The binder covers a mostly helical face of a type II toxin-antitoxin system RelE/ParE family toxin from Actinomadura. Small and hydrophobic helix side chains, a tryptophan on a strand and a methionine in a loop form a nonpolar patch, with charged residues around it. The binder is a nanobody (VHH) of 122 residues. Every structure and every effect on binding described here is a computed prediction, not a measurement.

Target sequence, possibly one domain of the protein: MGGGGPTGGDVPRGGHALPARGNRVKIEWSPAAKRSAARFMRDQDGMCRLVAAIDRLADDPRPPDAFIRGEYHRLRIGPYRVMYLIQDQLITIDHVDRIADQGE

Starting design: QVQLQESGGGLVQAGGSLRLSCAASGNTFRIFAGGWYRQAPGKEREFVAGIFFLDATDYADSVKGRFTISRDNAKNTVYLQMNSLKPEDTAVYYCAVILRRPSGPSRVGDYWGQGTQVTVSS

In silico complex, binder last:
């Protein structure tokens, strides 16, 4: 059952959002995210997996395995953790870190 | 499906320069990140230089100040400018890239070149 009440037929529509790009959401990497990720560039295979997972966010910004805490979304990709924000049609990659999860 | 075309290797005198190129050919894939590795006889393959996201770079300590990695997005190509070459730089150099599809279903993969010989004589 649909909600939302449109206005009357003569109301100007100048306040409508610009047309969204198809089904793809734009991804930008903050300078901080680029620097944090660069620490791990010697891990070619891991970086490839990380880039692949981030790229899939353009098609599915809220995958079920993303954790939400406050305004941040967090994905785990192997030993890496990616923090990102979603605003309208833009995903901003905020930080990339490596999990030092080690039980001794 | 995707092919890397490496070029620019060869024989050079110590103190000389070479420029390696690695071009990704193929459908719509773009280089997202690129790097160079090298392997000298009897040694393990080692990282030389990498470039991420247009401008973030990293270098092995042994080549800092002498080698410069760069990219040309229009030509889908990564370059390694090697200056002040030393005999210890002699190795087979391998290009490695992470490619992505800029539109459509997500598709990302990594690819390695065939290698190009660089020989630096005294």
């Amino acid at each position: 059952m649909g909600g939302g009440g449109p206005t009357g037929g003569d109301v100007p529509r100048g306040g409508h959002a610009l047309p969204a790009r198809g089904n793809r959401v734009k991804i930008e990497w903050s300078p901080a995210a680029k620097r944090s990720a660069a620490r791990f560039m010697r891990d070619q295979d891991g970086m490839c997996r990380l880039v692949a997972a981030i790229d899939r966010l353009a098609d599915d910004p809220r995958p079920p395995d993303a954790f939400i805490r406050g305004e941040y979304h967090r994905l785990r990709i192997g030993p890496y953790r990616v923090m990102y924000l979603i605003q309208d049609q833009l995903i901003t990659i905020d930080h990339v870190d490596r999990i030092a999860d080690q039980g001794e | 499906q995707v092919q890397l075309q490496e070029s620019g290797g060869g024989l050079v005198q110590a103190g000389g320069s070479l420029r390696l190129s690695c071009a990704a050919s193929g459908n719509t894939f773009r280089i997202f990140a690129g790097g160079w590795y090298r392997q000298a006889p009897g040694k393990e393959r080692e990282f030389v230089a990498g470039i991420f996201f247009l401008d973030a770079t990293d270098y092995a300590d042994s080549v800092k100040g002498r080698f410069t990695i760069s990219r040309d997005n229009a030509k889908n190509t990564v370059y390694l400018q090697m200056n002040s070459l030393k005999p210890e730089d002699t190795a087979v150099y391998y290009c490695a890239v992470i490619l992505r599809r800029p539109s459509g279903p997500s598709r990302v993969g990594d690819y390695w070149g065939q290698g190009t010989q660089v020989t630096v004589s005294s």

Residues are numbered sequentially along each chain, not by an antibody scheme. In the starting design, Phe32 of CDR1 lies against target Trp29 and Val51, and framework Phe47 against target Arg42. In CDR2, Phe52 meets target Met41 and Phe53 meets target Trp29 and Lys34, while binder Asp55 and Asp58 form salt bridges with target Lys34 and Arg42. CDR3 covers the target's helical stretch from Asp45 to Asp55.

## Trial 1: positions 58 and 108

The pair p.Asp58Asn/p.Val108Ile is predicted to bind more weakly than the starting design. Asn58 in CDR2 lacks the charge that paired with target Arg42, and Ile108 in CDR3 adds a carbon where valine sat against target Val51, Ala52 and Asp55. The variant has no reliable pose, and either replacement could be responsible.

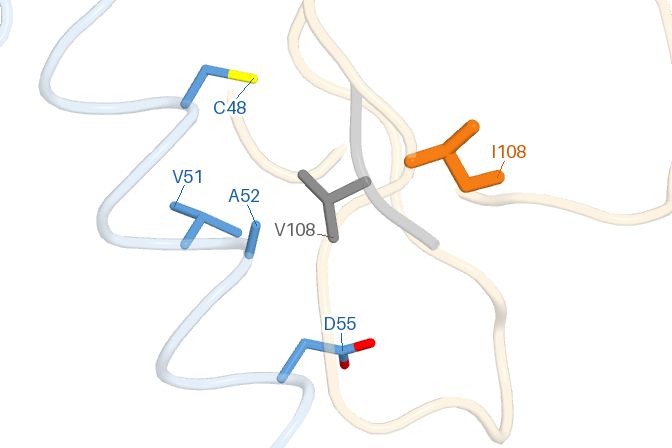
Binder p.Val108Ile, overlaid on the earlier pose near target Val51, Ala52 and Asp55, with the old side chain gray, the new one orange and target residues blue. Each close-up shows one of several predicted models, with close polar atoms joined by dashes; the text counts only contacts that most of the models share.

## Trial 2: positions 58 and 104

With p.Asp58Asn/p.Gly104Asn, the design is far inferior by the score. Gly104 in CDR3 had no stable contact with the target, so the lost charge opposite target Arg42 is the more obvious suspect. No dependable pose emerges to confirm this.

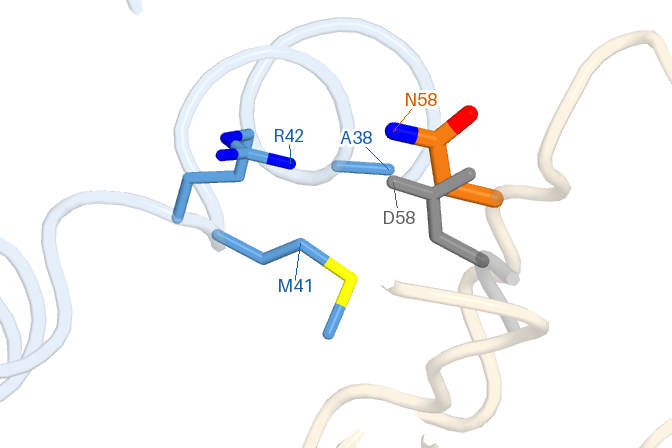
Binder p.Asp58Asn beside target Ala38, Met41 and Arg42.

## Trial 3: positions 32 and 100

Together, p.Phe32Trp/p.Arg100Asn are predicted to destabilize the complex. A larger ring must fit where Phe32 lay on target Trp29 and Val51, and the short, neutral Asn100 cannot reproduce the CDR3 salt bridge to target Asp55. The pose is uncertain, and the two effects cannot be separated.

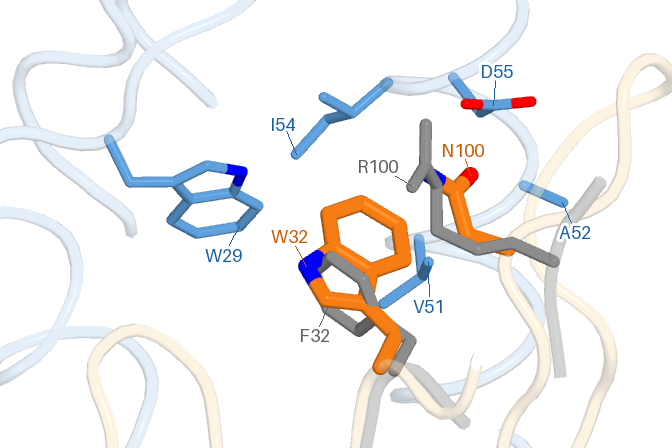
Binder p.Phe32Trp/p.Arg100Asn, overlaid on the earlier pose near target Trp29, Val51 and Asp55.

## Trial 4: position 52

The replacement p.Phe52Leu is inferior by the score. Phe52 in CDR2 rested against target Met41, and methionine often associates well with aromatic rings. Leucine is hydrophobic but smaller and branched, and the variant cannot be placed with confidence. The inference is that side-chain shape matters here as well as hydrophobicity.

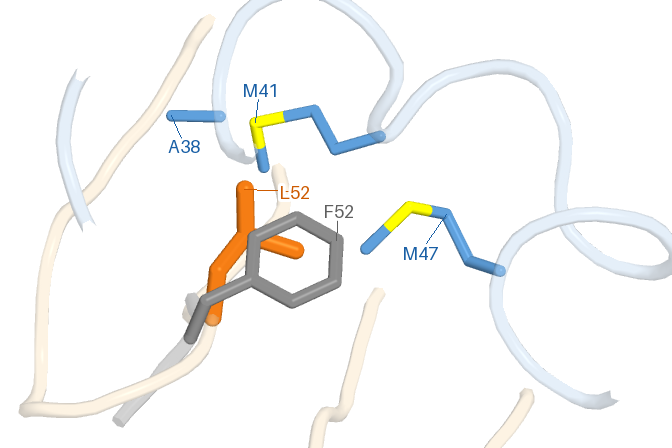
Binder p.Phe52Leu, overlaid on the earlier pose near target Ala38, Met41 and Met47.

## Trial 5: position 58

On its own, p.Asp58Asn is predicted to bind much more weakly. Asparagine nearly matches aspartate in size but cannot form the salt bridge with target Arg42, and no trustworthy pose remains. The starting design probably leans on that bridge, with a small neutral amide offering nothing in its place. This replacement could account for the losses in trials 1 and 2.

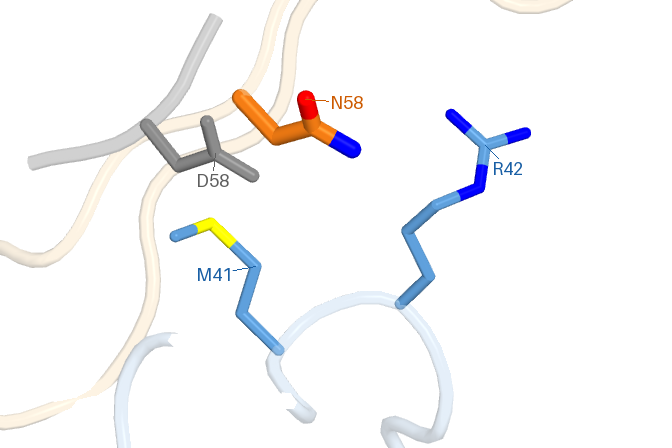
Binder p.Asp58Asn beside target Met41 and Arg42.

## Trial 6: positions 53 and 58

The combination p.Phe53Leu/p.Asp58Arg is predicted to destabilize the complex severely. It removes the CDR2 ring that lay on target Trp29 and Lys34, and puts a positive charge where aspartate paired with target Arg42. Repulsion and poorer packing are both plausible, though the model yields no clear pose.

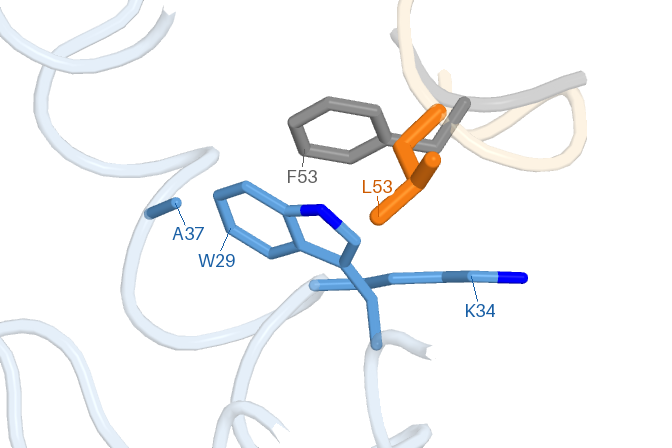
Binder p.Phe53Leu, overlaid on the earlier pose near target Trp29, Lys34 and Ala37.

## Trial 7: positions 59 and 103

By the score, p.Tyr59Thr/p.Ser103Asn is inferior to the running best. Neither Tyr59 in CDR2 nor Ser103 in CDR3 touched the target consistently, yet the pose becomes unreliable. The contacts do not explain this result.

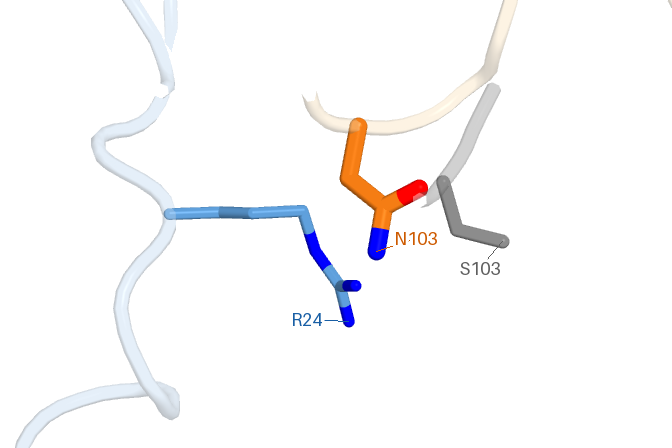
Binder p.Ser103Asn, overlaid on the earlier pose near target Arg24.

## Trial 8: position 104

For p.Gly104Tyr, the prediction is weaker binding. Glycine had no lasting target contact to lose, and the variant settles into no credible pose. A bulky ring may be hard to accommodate at this point in CDR3, but the contacts give no direct evidence.

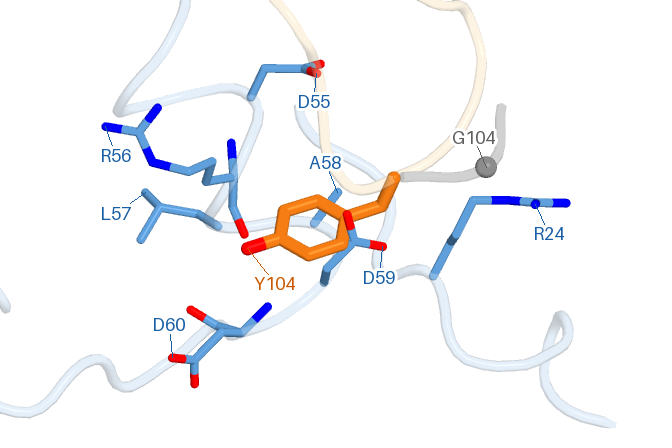
Binder p.Gly104Tyr, overlaid on the earlier pose near target Arg24 and the stretch from Asp55 to Asp60.

## Trial 9: positions 104 and 110

The pair p.Gly104Asp/p.Asp110Gln is predicted to stabilize the complex greatly, and both replacements enter the running best. Asp110 in CDR3 had touched target Cys48 while holding its negative charge close to target Asp45. Gln110 keeps the Cys48 contact, lies against Asp45 and hydrogen-bonds to it. Turning a repulsion into a hydrogen bond is the likeliest explanation, since Asp104 makes no stable contact, although neither replacement is tested alone.

Elsewhere, binder Tyr37 gains a hydrogen bond to target Gln44, binder Asp58 reaches target Arg39, and binder Phe52 trades target Met41 for Val51.

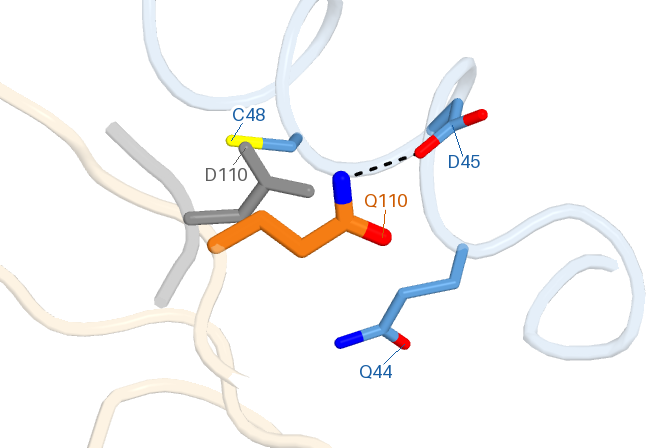
Binder p.Asp110Gln beside target Gln44, Asp45 and Cys48.

## Trial 10: positions 52 and 96

Against the new running best, p.Phe52Tyr/p.Ala96Met is far inferior by the score. Phe52 had been nestled among target Trp29, Lys34, Ala37, Ala38, Met47 and Val51. The binder now adopts a different pose, with Tyr52 on target Met41 and Gln44. In CDR3, Met96 only grazes Gln44, against which alanine had packed. A hydroxyl may be unwelcome in the largely nonpolar site, or the longer methionine may push the binder aside.

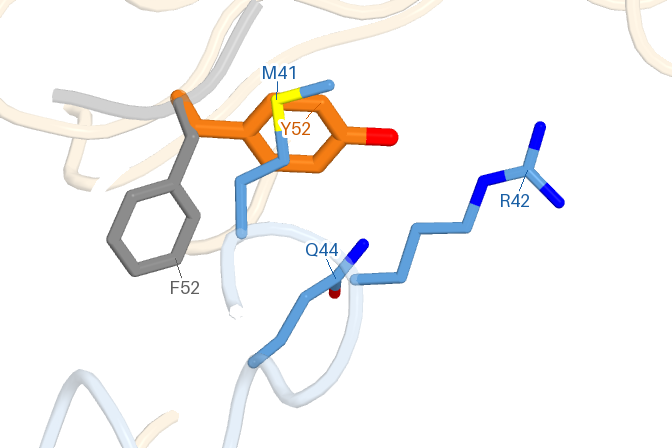
Binder p.Phe52Tyr beside target Met41, Arg42 and Gln44, with the old binder overlaid on the new pose.

## Trial 11: positions 34 and 52

Much weaker binding is predicted for p.Gly34Pro/p.Phe52Asp. Aspartate would put a charge in the hydrophobic site that the Phe52 ring filled. Proline restricts the CDR1 backbone where glycine just brushed target Met41. Either could explain why no convincing pose is found.

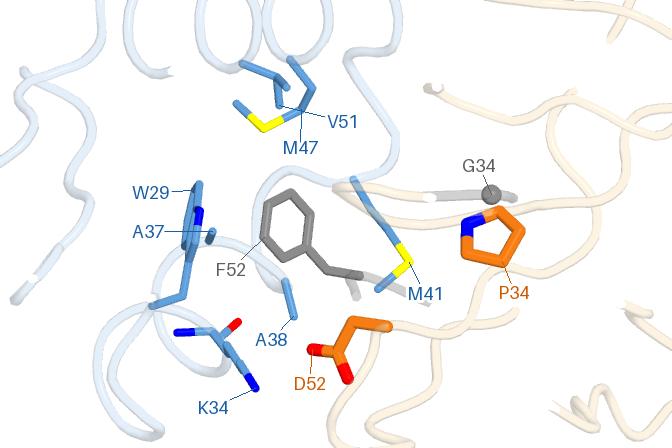
Binder p.Gly34Pro/p.Phe52Asp near target Trp29, Lys34, Ala37, Ala38, Met41, Met47 and Val51.

## Trial 12: position 52

The single replacement p.Phe52Trp is predicted to destabilize the complex strongly. Trp52 keeps target Ala37, Ala38 and Met47 and adds Met41, but no longer reaches Trp29, Lys34 or Val51. Binder Ala33, Tyr37 and Phe47 lose their contacts with target Met41, while binder Asp58 gains one and binder Phe53 meets target Trp29. Taken with the leucine result, this suggests a site that suits the size and shape of phenylalanine in particular.

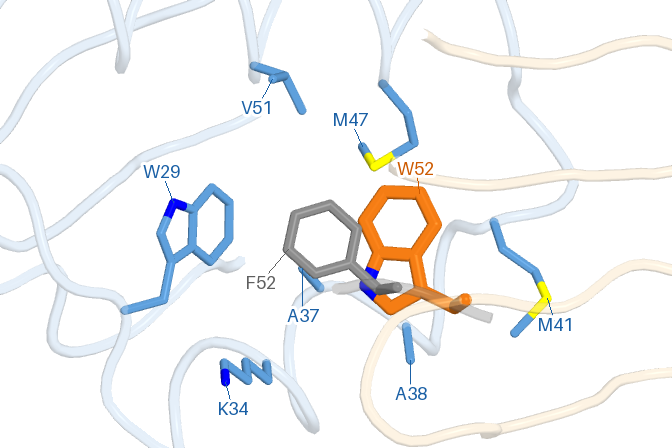
Binder p.Phe52Trp among target Trp29, Lys34, Ala37, Ala38, Met41, Met47 and Val51.

## Trial 13: positions 50 and 108

The variant p.Gly50Pro/p.Val108Ile comes out far inferior by the score. Gly50 in CDR2 made only glancing contact with target Met41, and proline there may distort the backbone. Isoleucine may crowd target Val51 and Ala52, where Val108 rested. The pose is unresolved, and since both appearances of Ile108 come with another replacement, its own effect is unknown.

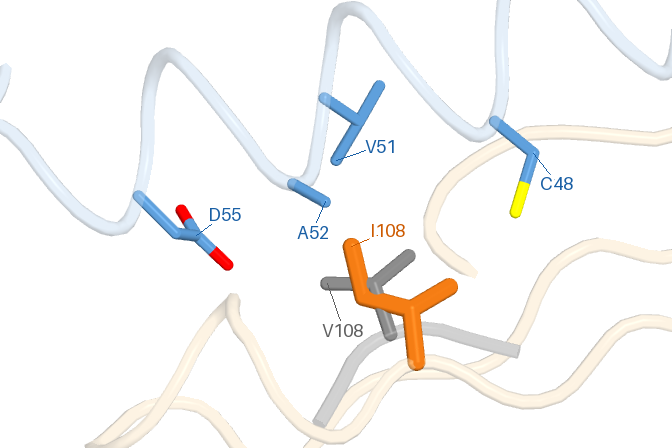
Binder p.Val108Ile, overlaid on the earlier pose near target Cys48, Val51, Ala52 and Asp55.

## Trial 14: positions 56 and 110

With p.Ala56Gln/p.Gln110Thr, the design is predicted to bind far more weakly. Glutamine needs more room than Ala56 of CDR2 took against target Lys34. Threonine may be too short to reproduce the Gln110 hydrogen bond to target Asp45 and its packing on Cys48. Without a reliable pose, both explanations remain open.

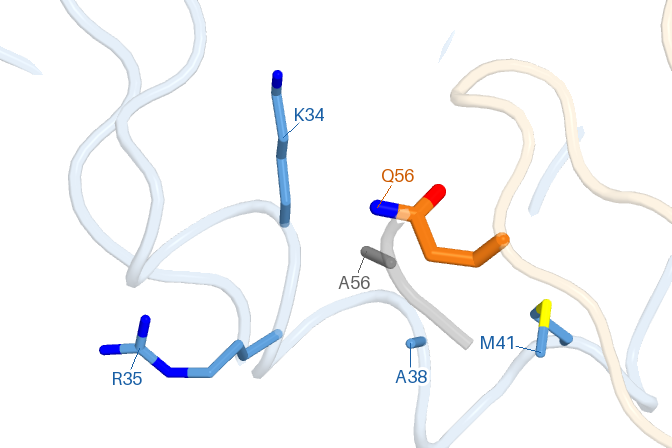
Binder p.Ala56Gln near target Lys34, Arg35, Ala38 and Met41.

## Trial 15: positions 34 and 104

The pair p.Gly34Ala/p.Asp104Asn is superior by the score and becomes the running best. Binder Ala34 touches target Met41 as lightly as glycine did, and Asn104 now just reaches target Asp59. Binder Ser106 gains a hydrogen bond to target Asp55, although binder Arg100 also comes near the like charge of target Arg24. Alanine may steady the backbone, and removing a negative charge near target Asp59 may help, but these slight contacts do not establish the cause.

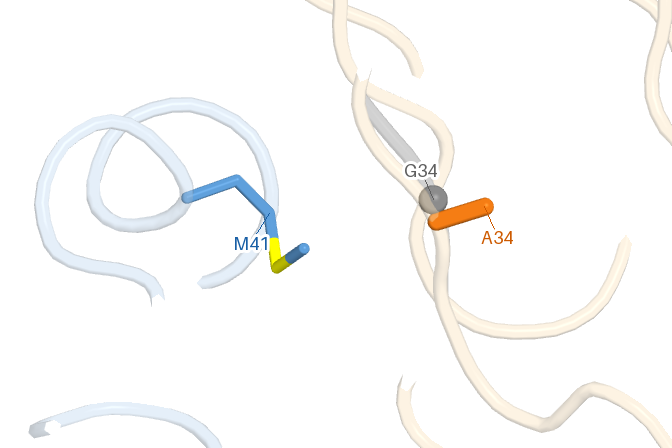
Binder p.Gly34Ala beside target Met41.

## Trial 16: position 54

Tighter binding is predicted for p.Leu54Ser, which is carried forward into the running best. Leu54 in CDR2 had no consistent target contact, whereas Ser54 sits against target Lys34. A small polar side chain plausibly suits this charged edge better than an unengaged hydrophobic one.

Target Met41 also changes partners, gaining binder Phe52 and Asp58 while losing binder Ala33, Phe47 and the hydrogen bond from Tyr37 to its backbone. Binder Phe53 gains target Trp29. Much the same shift accompanied the loss in trial 12, so it is unlikely to explain either outcome by itself.

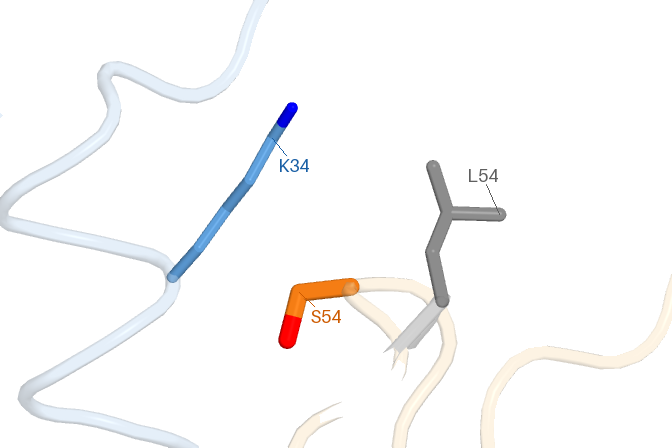
Binder p.Leu54Ser beside target Lys34, with the old binder overlaid on the new pose.

## Trial 17: positions 32 and 58

The combination p.Phe32Ile/p.Asp58Trp is about level by the score, and the running best stands. Ile32 keeps target Val51 but loses Trp29. Trp58 gives up target Met41 and the Arg42 salt bridge, lying instead on target Ala38 and Arg39. Met41 returns to binder Ala33, Tyr37 and Phe47 and leaves Phe52. Binder Ser54 loses target Lys34, and binder Tyr59 loses its backbone hydrogen bond to Arg42.

The salt bridge is therefore dispensable in this background, perhaps because a large ring supplies packing that asparagine could not.

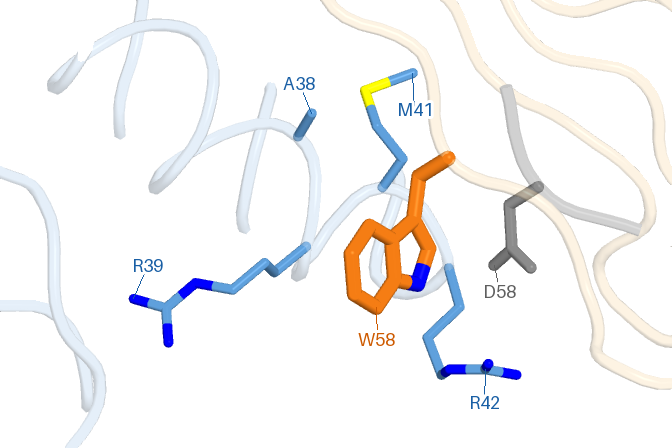
Binder p.Asp58Trp beside target Ala38, Arg39, Met41 and Arg42.

## The final design

The best design overall is that of trial 16, carrying p.Gly34Ala/p.Leu54Ser/p.Gly104Asn/p.Asp110Gln. It is predicted to bind much more tightly than the starting design, and its interface is modelled with confidence.

Final sequence: QVQLQESGGGLVQAGGSLRLSCAASGNTFRIFAAGWYRQAPGKEREFVAGIFFSDATDYADSVKGRFTISRDNAKNTVYLQMNSLKPEDTAVYYCAVILRRPSNPSRVGQYWGQGTQVTVSS

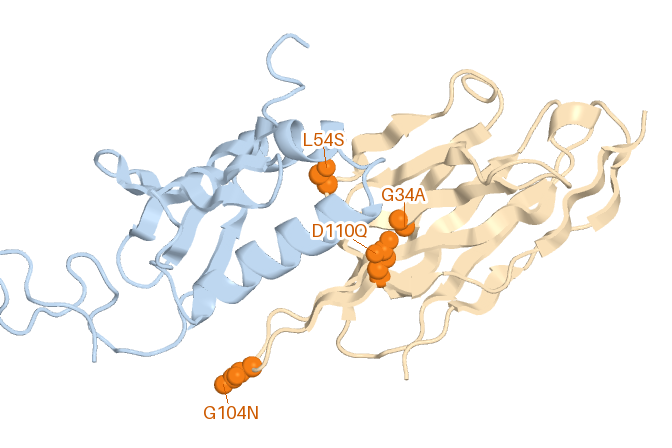
The whole final complex, with the target pale blue, the binder pale orange and side chains that differ from the start as orange spheres.

## What this target wants

The predictions favor a hydrophobic center. Binder Phe32 and Phe53 cover target Trp29, Phe52 lies on target Ala37, Ala38 and Met41, Ile98 on target Gln44, Met47 and Cys48, and Val108 on target Val51 and Ala52. The evidence is firmest at binder position 52, where phenylalanine outperforms both leucine and tryptophan in single replacements.

Around that center, they favor polar groups matched to the target's charges. Binder Gln110 offers target Asp45 a neutral hydrogen-bond donor, Arg100 pairs with target Asp55, and the small Ser54 sits by target Lys34. Binder Asp58 pairs with target Arg42, supported by Phe47 and the Tyr59 backbone, though tryptophan at 58 is tolerated alongside Ile32. Binder Asn104, which ends up against target Arg24, and Ala34 are favored as a pair.

The predictions argue against asparagine at binder position 58, tyrosine at 104 and departures from phenylalanine at 52. On evidence from paired replacements only, they also disfavor an acid facing target Asp45, arginine facing target Arg42, threonine at binder position 110 and proline at binder positions 34 and 50.